A binder at this site on adenylyl-sulfate kinase from Pseudomonadota must satisfy two kinds of surface: a leucine-rich patch, and a polar pocket lined with charged side chains and backbone amides. The starting design is a 67-residue minibinder with two helices joined by a long acidic loop. All binding outcomes here derive from predicted structures, and neither is measured.

Target sequence: MPSPILADLKSPQSSMSHVFWLTGLPAAGKTTLAKALEQRLKAVGRQALVLDGDELRRGLCADLGMSDADRRENIRRAGEVAALLQRSGLDVICAFVSPFNEDRQRVRQLFATGQFTEVHVSTSLQVCMQRDPKGLYARAQRGELHNLTGWDAPFEVPLAAEFSFDSHTMSTEHLLDALCERAVQAS

Starting binder: DNEEMRKDLKQIIDLLKQMLRRAENDDDDDDDYENSDGDDDGKDREEYRRSLKWAIRFAKERLEELQ

Here is the predicted structure of the unmutated complex.
């Protein structure tokens, strides 16, 4: 029989799992960072899943548009899904524009202290517009798309994000080390 | 406790199955409003479906361990 101490160290508990919330403008680099973090967490033996805002809008949130009310409901649903997944023993990496501070704060409150890390992917509007890999900003400029965050809908800069990362000017390696360390220390 | 975890795991399995069914029924216009920085050759969607199937298996195995 293993010692009580050793058995406790091996026990799966929800307090061992971590939620990372990546917020930022469209085309800021959230999905790229989320996938890199997922790979890094799995490389150190953790179980991780990316929850991507575009995938939710194609399915669970397909009924929602881009009004402020719908954006708030999208984030509420995402937070509840992340909480359920986190309690199952998964690290959850959430990649959502999530433009409103109040909504991000409500999501944070679903988790115990030390089990939630907010990353502001702070890539500027100008860089996002230059990238524009799906043509969203170009469509908005032509009047073919409305309520695009950063263009004609607001993005509230996070007040208390644990990390800020500009995907244009910064390399990901030091950030990934720090994010993994938070998940491991919370264990 | 184990009873709350069992209840949570059953709920999670049902949710993940719902998400997978919706992901299998897509293929319409792809208006990506949230992230827009991924490549667009369909591999991201296929990877997502695989991740959901993996997560369902993970949750089922956890549920079995508690029984």

Each mutant is built on and compared with the baseline, the best design so far. Mutations are always in the binder.

## Mutant 1: both helices and the loop

Leu9→Ala/Ser36→Glu/Asp40→Glu/Ala55→Glu ranks far lower than the starting design. No reliable complex emerges. Ala9 shortens a side chain that lay against target Ser88, Glu55 puts charge where alanine met target Leu49, and both loop mutations alter contacts with target Lys134. Any could contribute.

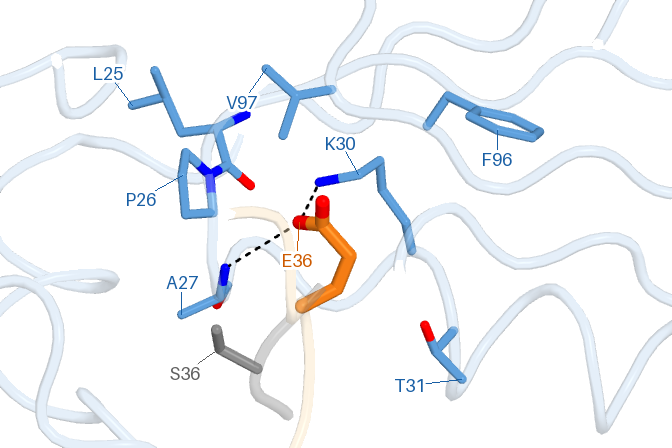
Ser36→Glu near target Lys30, Thr31 and Phe96, with the old side chain gray, the new one orange and target residues blue. In every panel, a dashed line is a polar contact in that particular model; the description keeps to bonds found in a majority of the models.

## Mutant 2: loop position 35

With Asn35→Pro, predicted affinity falls. Asn35 hydrogen-bonds to target Ala27, Lys30, Asp52, Asp54 and Ala95. Proline lacks both a polar side chain and a backbone NH, which may explain why the mutant has no dependable placement.

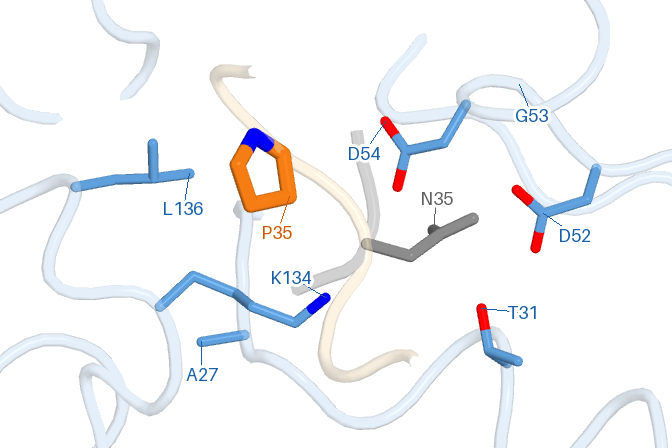
Asn35→Pro, overlaid on the earlier pose, near target Ala27, Asp52 and Asp54.

## Mutant 3: the loop and its flanking helices

Asp8→Gly/Glu34→Asp/Asn35→Asp/Arg62→His underperforms heavily in silico. Gly8 cannot keep the salt bridge to target Arg87, Asp34 has less reach toward target Arg57, and His62 replaces a hydrogen-bond donor to the target's Ser88 backbone. The binding mode is uncertain, and no single mutation can be blamed.

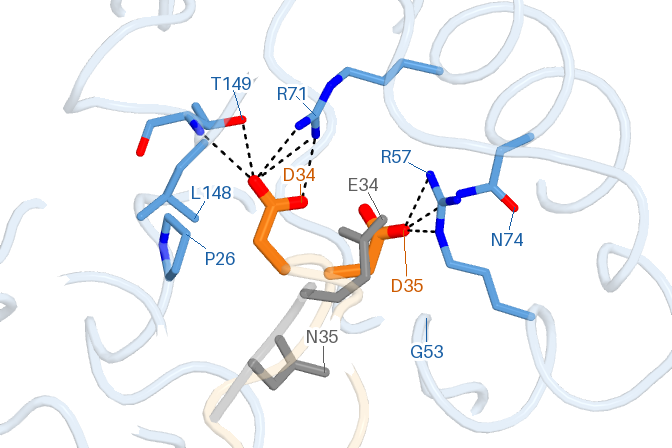
Glu34→Asp/Asn35→Asp with target Arg57, Arg71 and Thr149.

## Mutant 4: positions 36 and 62

Ser36→Gly/Arg62→Leu is predicted to weaken binding greatly. Glycine removes a side chain that touched target Lys134 and may loosen the loop, while leucine's side chain cannot hydrogen-bond to target Ser88. Without a trustworthy pose, both explanations remain tentative.

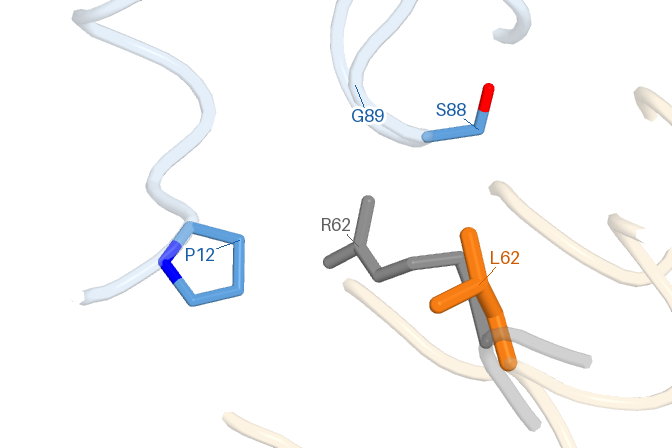
Arg62→Leu, overlaid on the earlier pose, beside target Pro12, Ser88 and Gly89.

## Mutant 5: loop position 34

Glu34→Tyr leaves predicted affinity essentially unchanged. The salt bridge to target Arg57 and hydrogen bond to target Val97 give way to contacts with target Met66 and Leu145 and a hydrogen bond to the target's His146 backbone. The exchange appears roughly even, and the starting design remains the baseline.

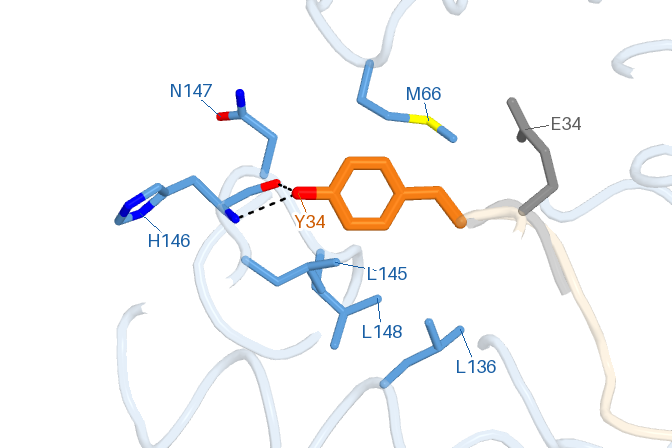
Glu34→Tyr near target Met66, Leu145 and His146, with the old binder overlaid on the new pose.

## Mutant 6: position 35 again

Asn35→Asp, now alone, ranks higher and becomes the baseline. The residue leaves target Lys30 and Asp52 to lie against target Gly53 and Phe96, forming a salt bridge with target Arg57 and a hydrogen bond to the target's Val97 backbone. These gains apparently outweigh the like charge of nearby target Asp54. Mutant 3's decline therefore probably involves its other mutations.

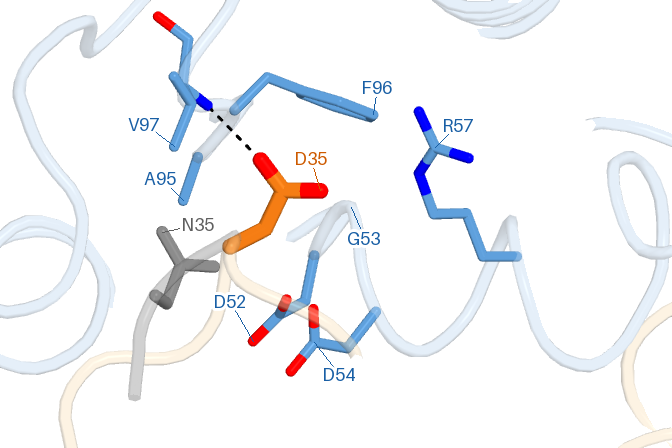
Asn35→Asp among target Asp54, Arg57, Phe96 and Val97.

## Mutant 7: along the loop

The modelled interface improves with Asp26→Thr/Asp31→Val/Gly38→Glu/Asp39→Pro, and all are carried forward. The original residues only graze the target. Glu38 now pairs with target Lys35, and Pro39 rests on target Pro133 and Lys134, while Thr26 and Val31 make little or no contact. A stiffer, less acidic loop may also help, but individual effects are unresolved.

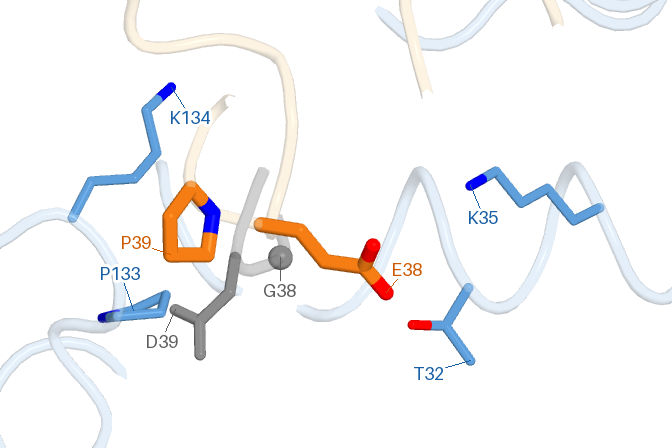
Gly38→Glu/Asp39→Pro beside target Lys35, Pro133 and Lys134.

## Mutant 8: positions 22 and 28

Arg22→Tyr/Asp28→Pro outperforms the baseline in silico and replaces it. Tyr22, on the first helix, still touches target Gly59 and Leu60 but loses arginine's hydrogen bonds to their backbone. Pro28 makes no persistent contact and may restrain the loop. Elsewhere, binder Met19 gains contact with target Leu60, and binder Asp32 switches from target Arg139 to Arg58. The direct contacts alone do not explain the gain.

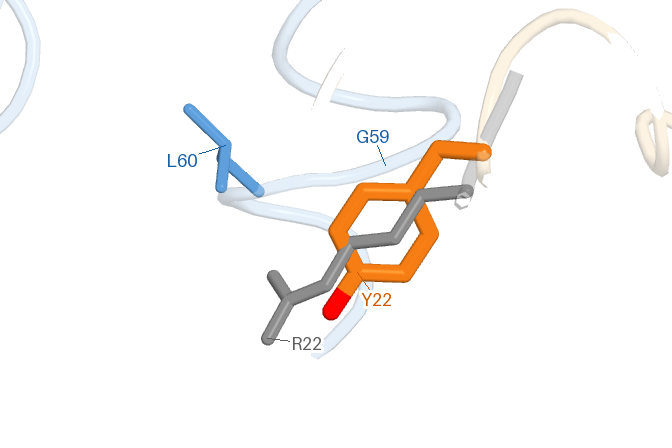
Arg22→Tyr against target Gly59 and Leu60.

## Mutant 9: the loop-side tyrosines

Predicted affinity falls sharply with Tyr22→Phe/Tyr33→Ser. Phe22 keeps target Gly59 but loses Leu60. Ser33 hydrogen-bonds to target Asp54 but gives up the ring's contacts with target Arg57, Arg58 and Met66. That lost surface is a plausible cause, although the mutations are not tested separately.

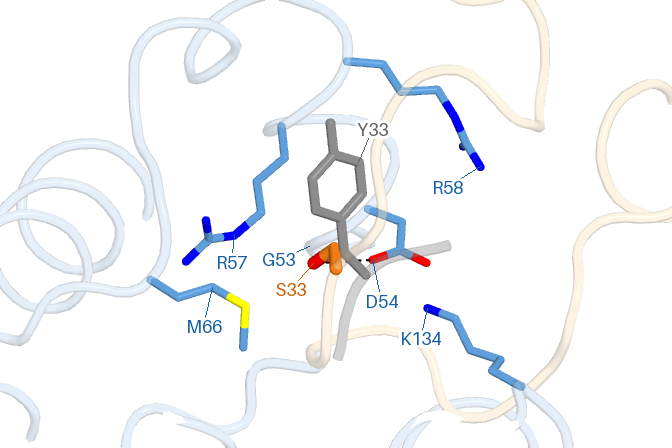
Tyr33→Ser near target Asp54, Arg57, Arg58 and Met66.

## Mutant 10: the first helix and position 37

Asn2→Val/Gln18→Val/Tyr22→Ile/Asp37→Gln ranks far lower. Asp37 hydrogen-bonds to the target backbone from Gly29 to Thr32, a phosphate-binding motif suited to an anion. Neutral Gln37 abandons it and touches target Asp52 instead, which may be the main cost. Val18 and Ile22 also lose contact with target Leu60, while position 2 stays off the interface.

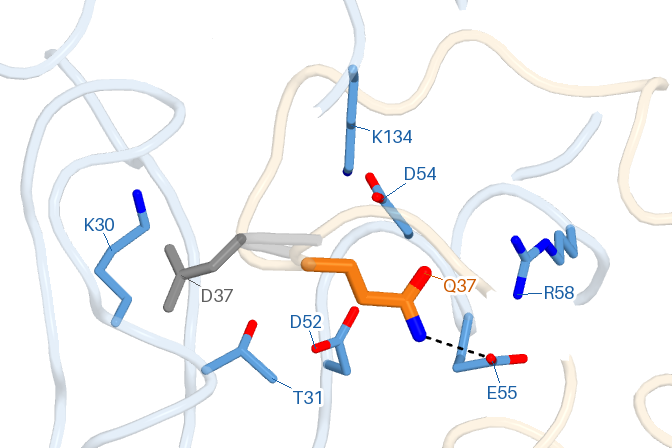
Asp37→Gln near target Lys30, Thr31 and Asp52.

## Mutant 11: positions 12 and 22

Ile12→Ala/Tyr22→Asp is predicted to strengthen binding and becomes the baseline. Both side chains touch less: Ala12 keeps target Leu84 but loses Ser88, and Asp22 keeps only target Gly59. Meanwhile, binder Asp8 gains contact with target Leu84, and binder Asp37 hydrogen-bonds to the target's Ala27 backbone. Smaller residues may let the binder seat differently, though neither mutation is isolated.

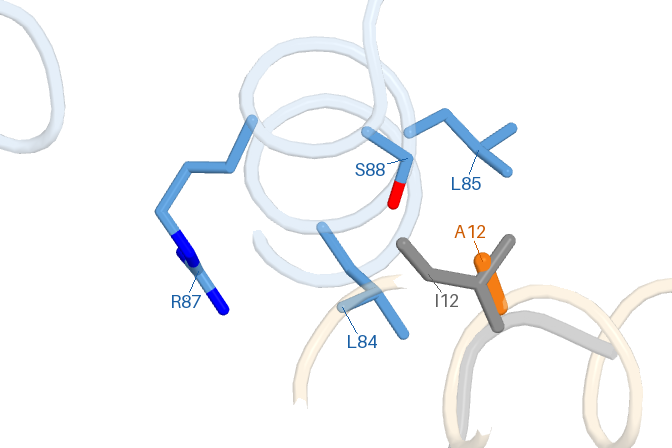
Ile12→Ala facing target Leu84 and Ser88.

## Mutant 12: positions 27 and 45

Asp27→Ser/Arg45→Gln ranks level with the baseline and is not retained. Loop position 27 has no lasting contact either way. On the second helix, Gln45 removes a like-charge pairing with target Arg58 but also most of the contact, so the effects may cancel.

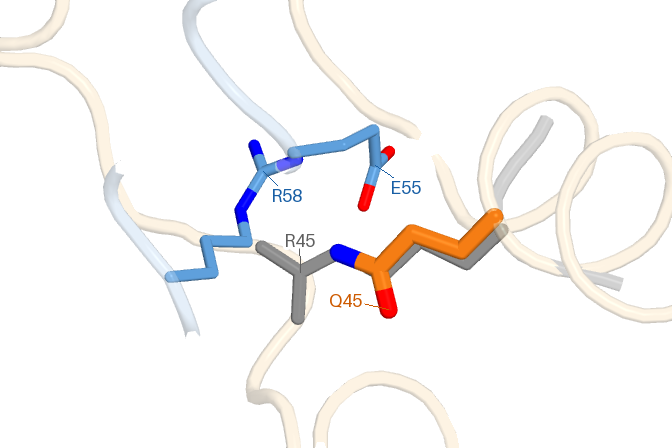
Arg45→Gln near target Glu55 and Arg58.

## Mutant 13: loop position 32

Predicted affinity holds steady with Asp32→Leu, so the baseline stands. Leucine trades a salt bridge with target Arg139 for nonpolar contacts with target Met66, Leu136, Leu145 and Leu148. Binder Asp35 also loses its salt bridge to target Arg57, possibly offsetting any benefit.

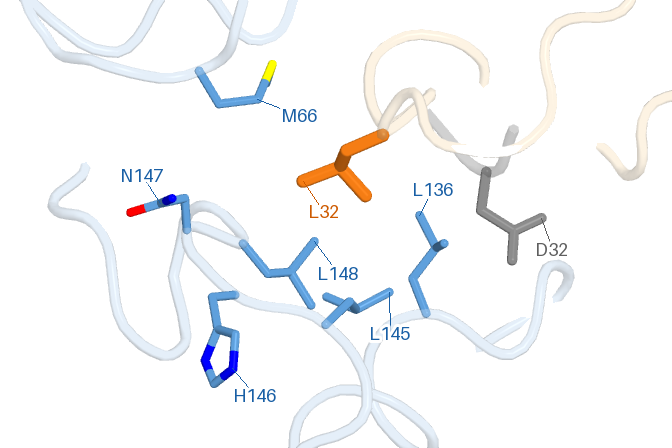
Asp32→Leu among target Met66, Leu136, Leu145 and Leu148, with the old binder overlaid on the new pose.

## Mutant 14: helix position 22

Asp22→Asn performs about the same in silico and is not adopted. Both residues touch target Gly59, suggesting that negative charge matters little here.

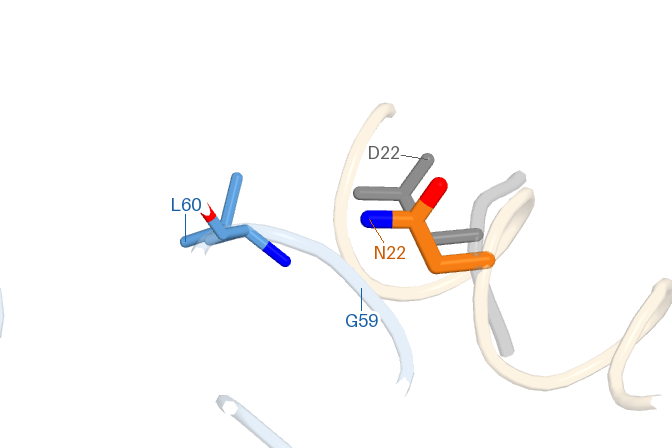
Asp22→Asn beside target Gly59 and Leu60.

## Mutant 15: loop acids and helix alanines

The modelled interface deteriorates severely with Ala12→Trp/Glu34→Met/Asp37→Arg/Ala55→Val. No convincing pose remains. In the baseline, Glu34 pairs with target Arg71 and hydrogen-bonds to target Thr149, while Asp37 engages target Lys30 and the surrounding backbone. Methionine removes one charge and arginine reverses the other. Trp12 and Val55 may also crowd target Leu84 and Leu49, so the cause cannot be narrowed down.

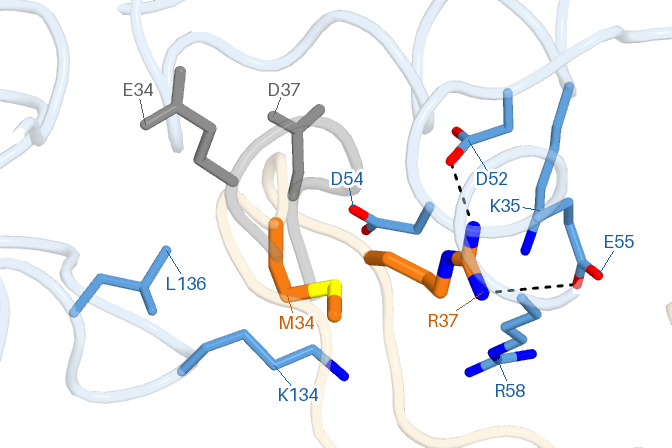
Asp37→Arg/Glu34→Met with target Asp52, Asp54, Glu55 and Lys134.

## Mutant 16: across the interface

Asp8→Asn/Met19→Leu/Tyr33→Trp/Arg45→Phe underperforms in silico. Asn8 loses the salt bridge to target Arg87. Trp33 keeps target Arg57 and Met66 but loses Asp54 and Arg58. Leu19 still meets target Leu60, and Phe45 lies against target Glu55 and Arg58. Binder Ala12, Leu15 and Ala55 also lose contacts, suggesting a broader shift in fit.

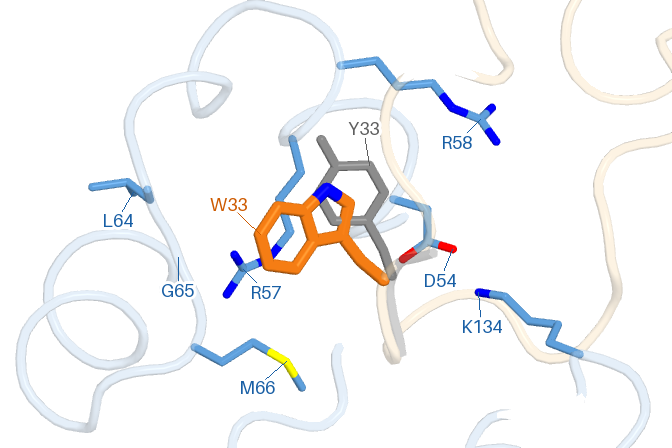
Tyr33→Trp near target Arg57, Gly65 and Met66.

## Mutant 17: positions 11 and 45

Gln11→Asp/Arg45→Gln makes no appreciable difference to predicted affinity and is not kept. Asp11 preserves the contact with target Leu84, and Gln45 again only brushes target Glu55 and Arg58. Both positions appear to tolerate these polar replacements.

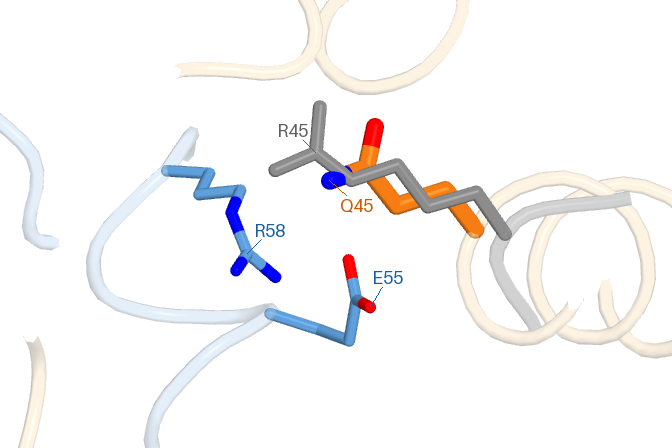
Arg45→Gln beside target Glu55 and Arg58.

## The resulting design

Mutant 11 is the best overall, ranking far higher than the start, with a confidently predicted interface. It carries Ile12→Ala/Arg22→Asp/Asp26→Thr/Asp28→Pro/Asp31→Val/Asn35→Asp/Gly38→Glu/Asp39→Pro.

Final binder: DNEEMRKDLKQAIDLLKQMLRDAENTDPDDVDYEDSDEPDDGKDREEYRRSLKWAIRFAKERLEELQ

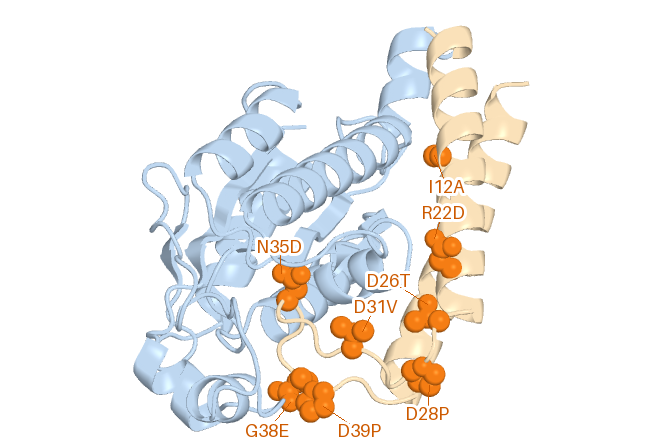
The final complex, with the target pale blue, the binder pale orange and side chains that differ from the start as orange spheres.

The predictions favor carboxylates in the polar pocket: binder Asp35 at target Arg57, and binder Asp37 at target Lys30 and its neighboring backbone. Only Asp35's benefit is shown by a single mutation. Binder Glu34 pairs with target Arg71, although tyrosine is tolerated there in the starting design. Binder Tyr33 supplies a ring against target Arg57, Arg58 and Met66.

On the helices, the favored design sets Ala12, Leu15, Leu16 and Met19 against the target patch of Leu60, Val81, Leu84 and Leu85, and Trp54, Ala55 and Phe58 against target Gln47, Leu49 and Leu90. Binder Asp8 and Arg62 add polar contacts with target Arg87 and Ser88. Binder positions 11, 22, 27, 32 and 45 accept some substitution.

The predictions argue against proline at binder position 35. More tentatively, because these mutations come in groups, they disfavor removing the acid at 8 or 37, replacing Tyr33 or Arg62, and enlarging Ala12 or Ala55.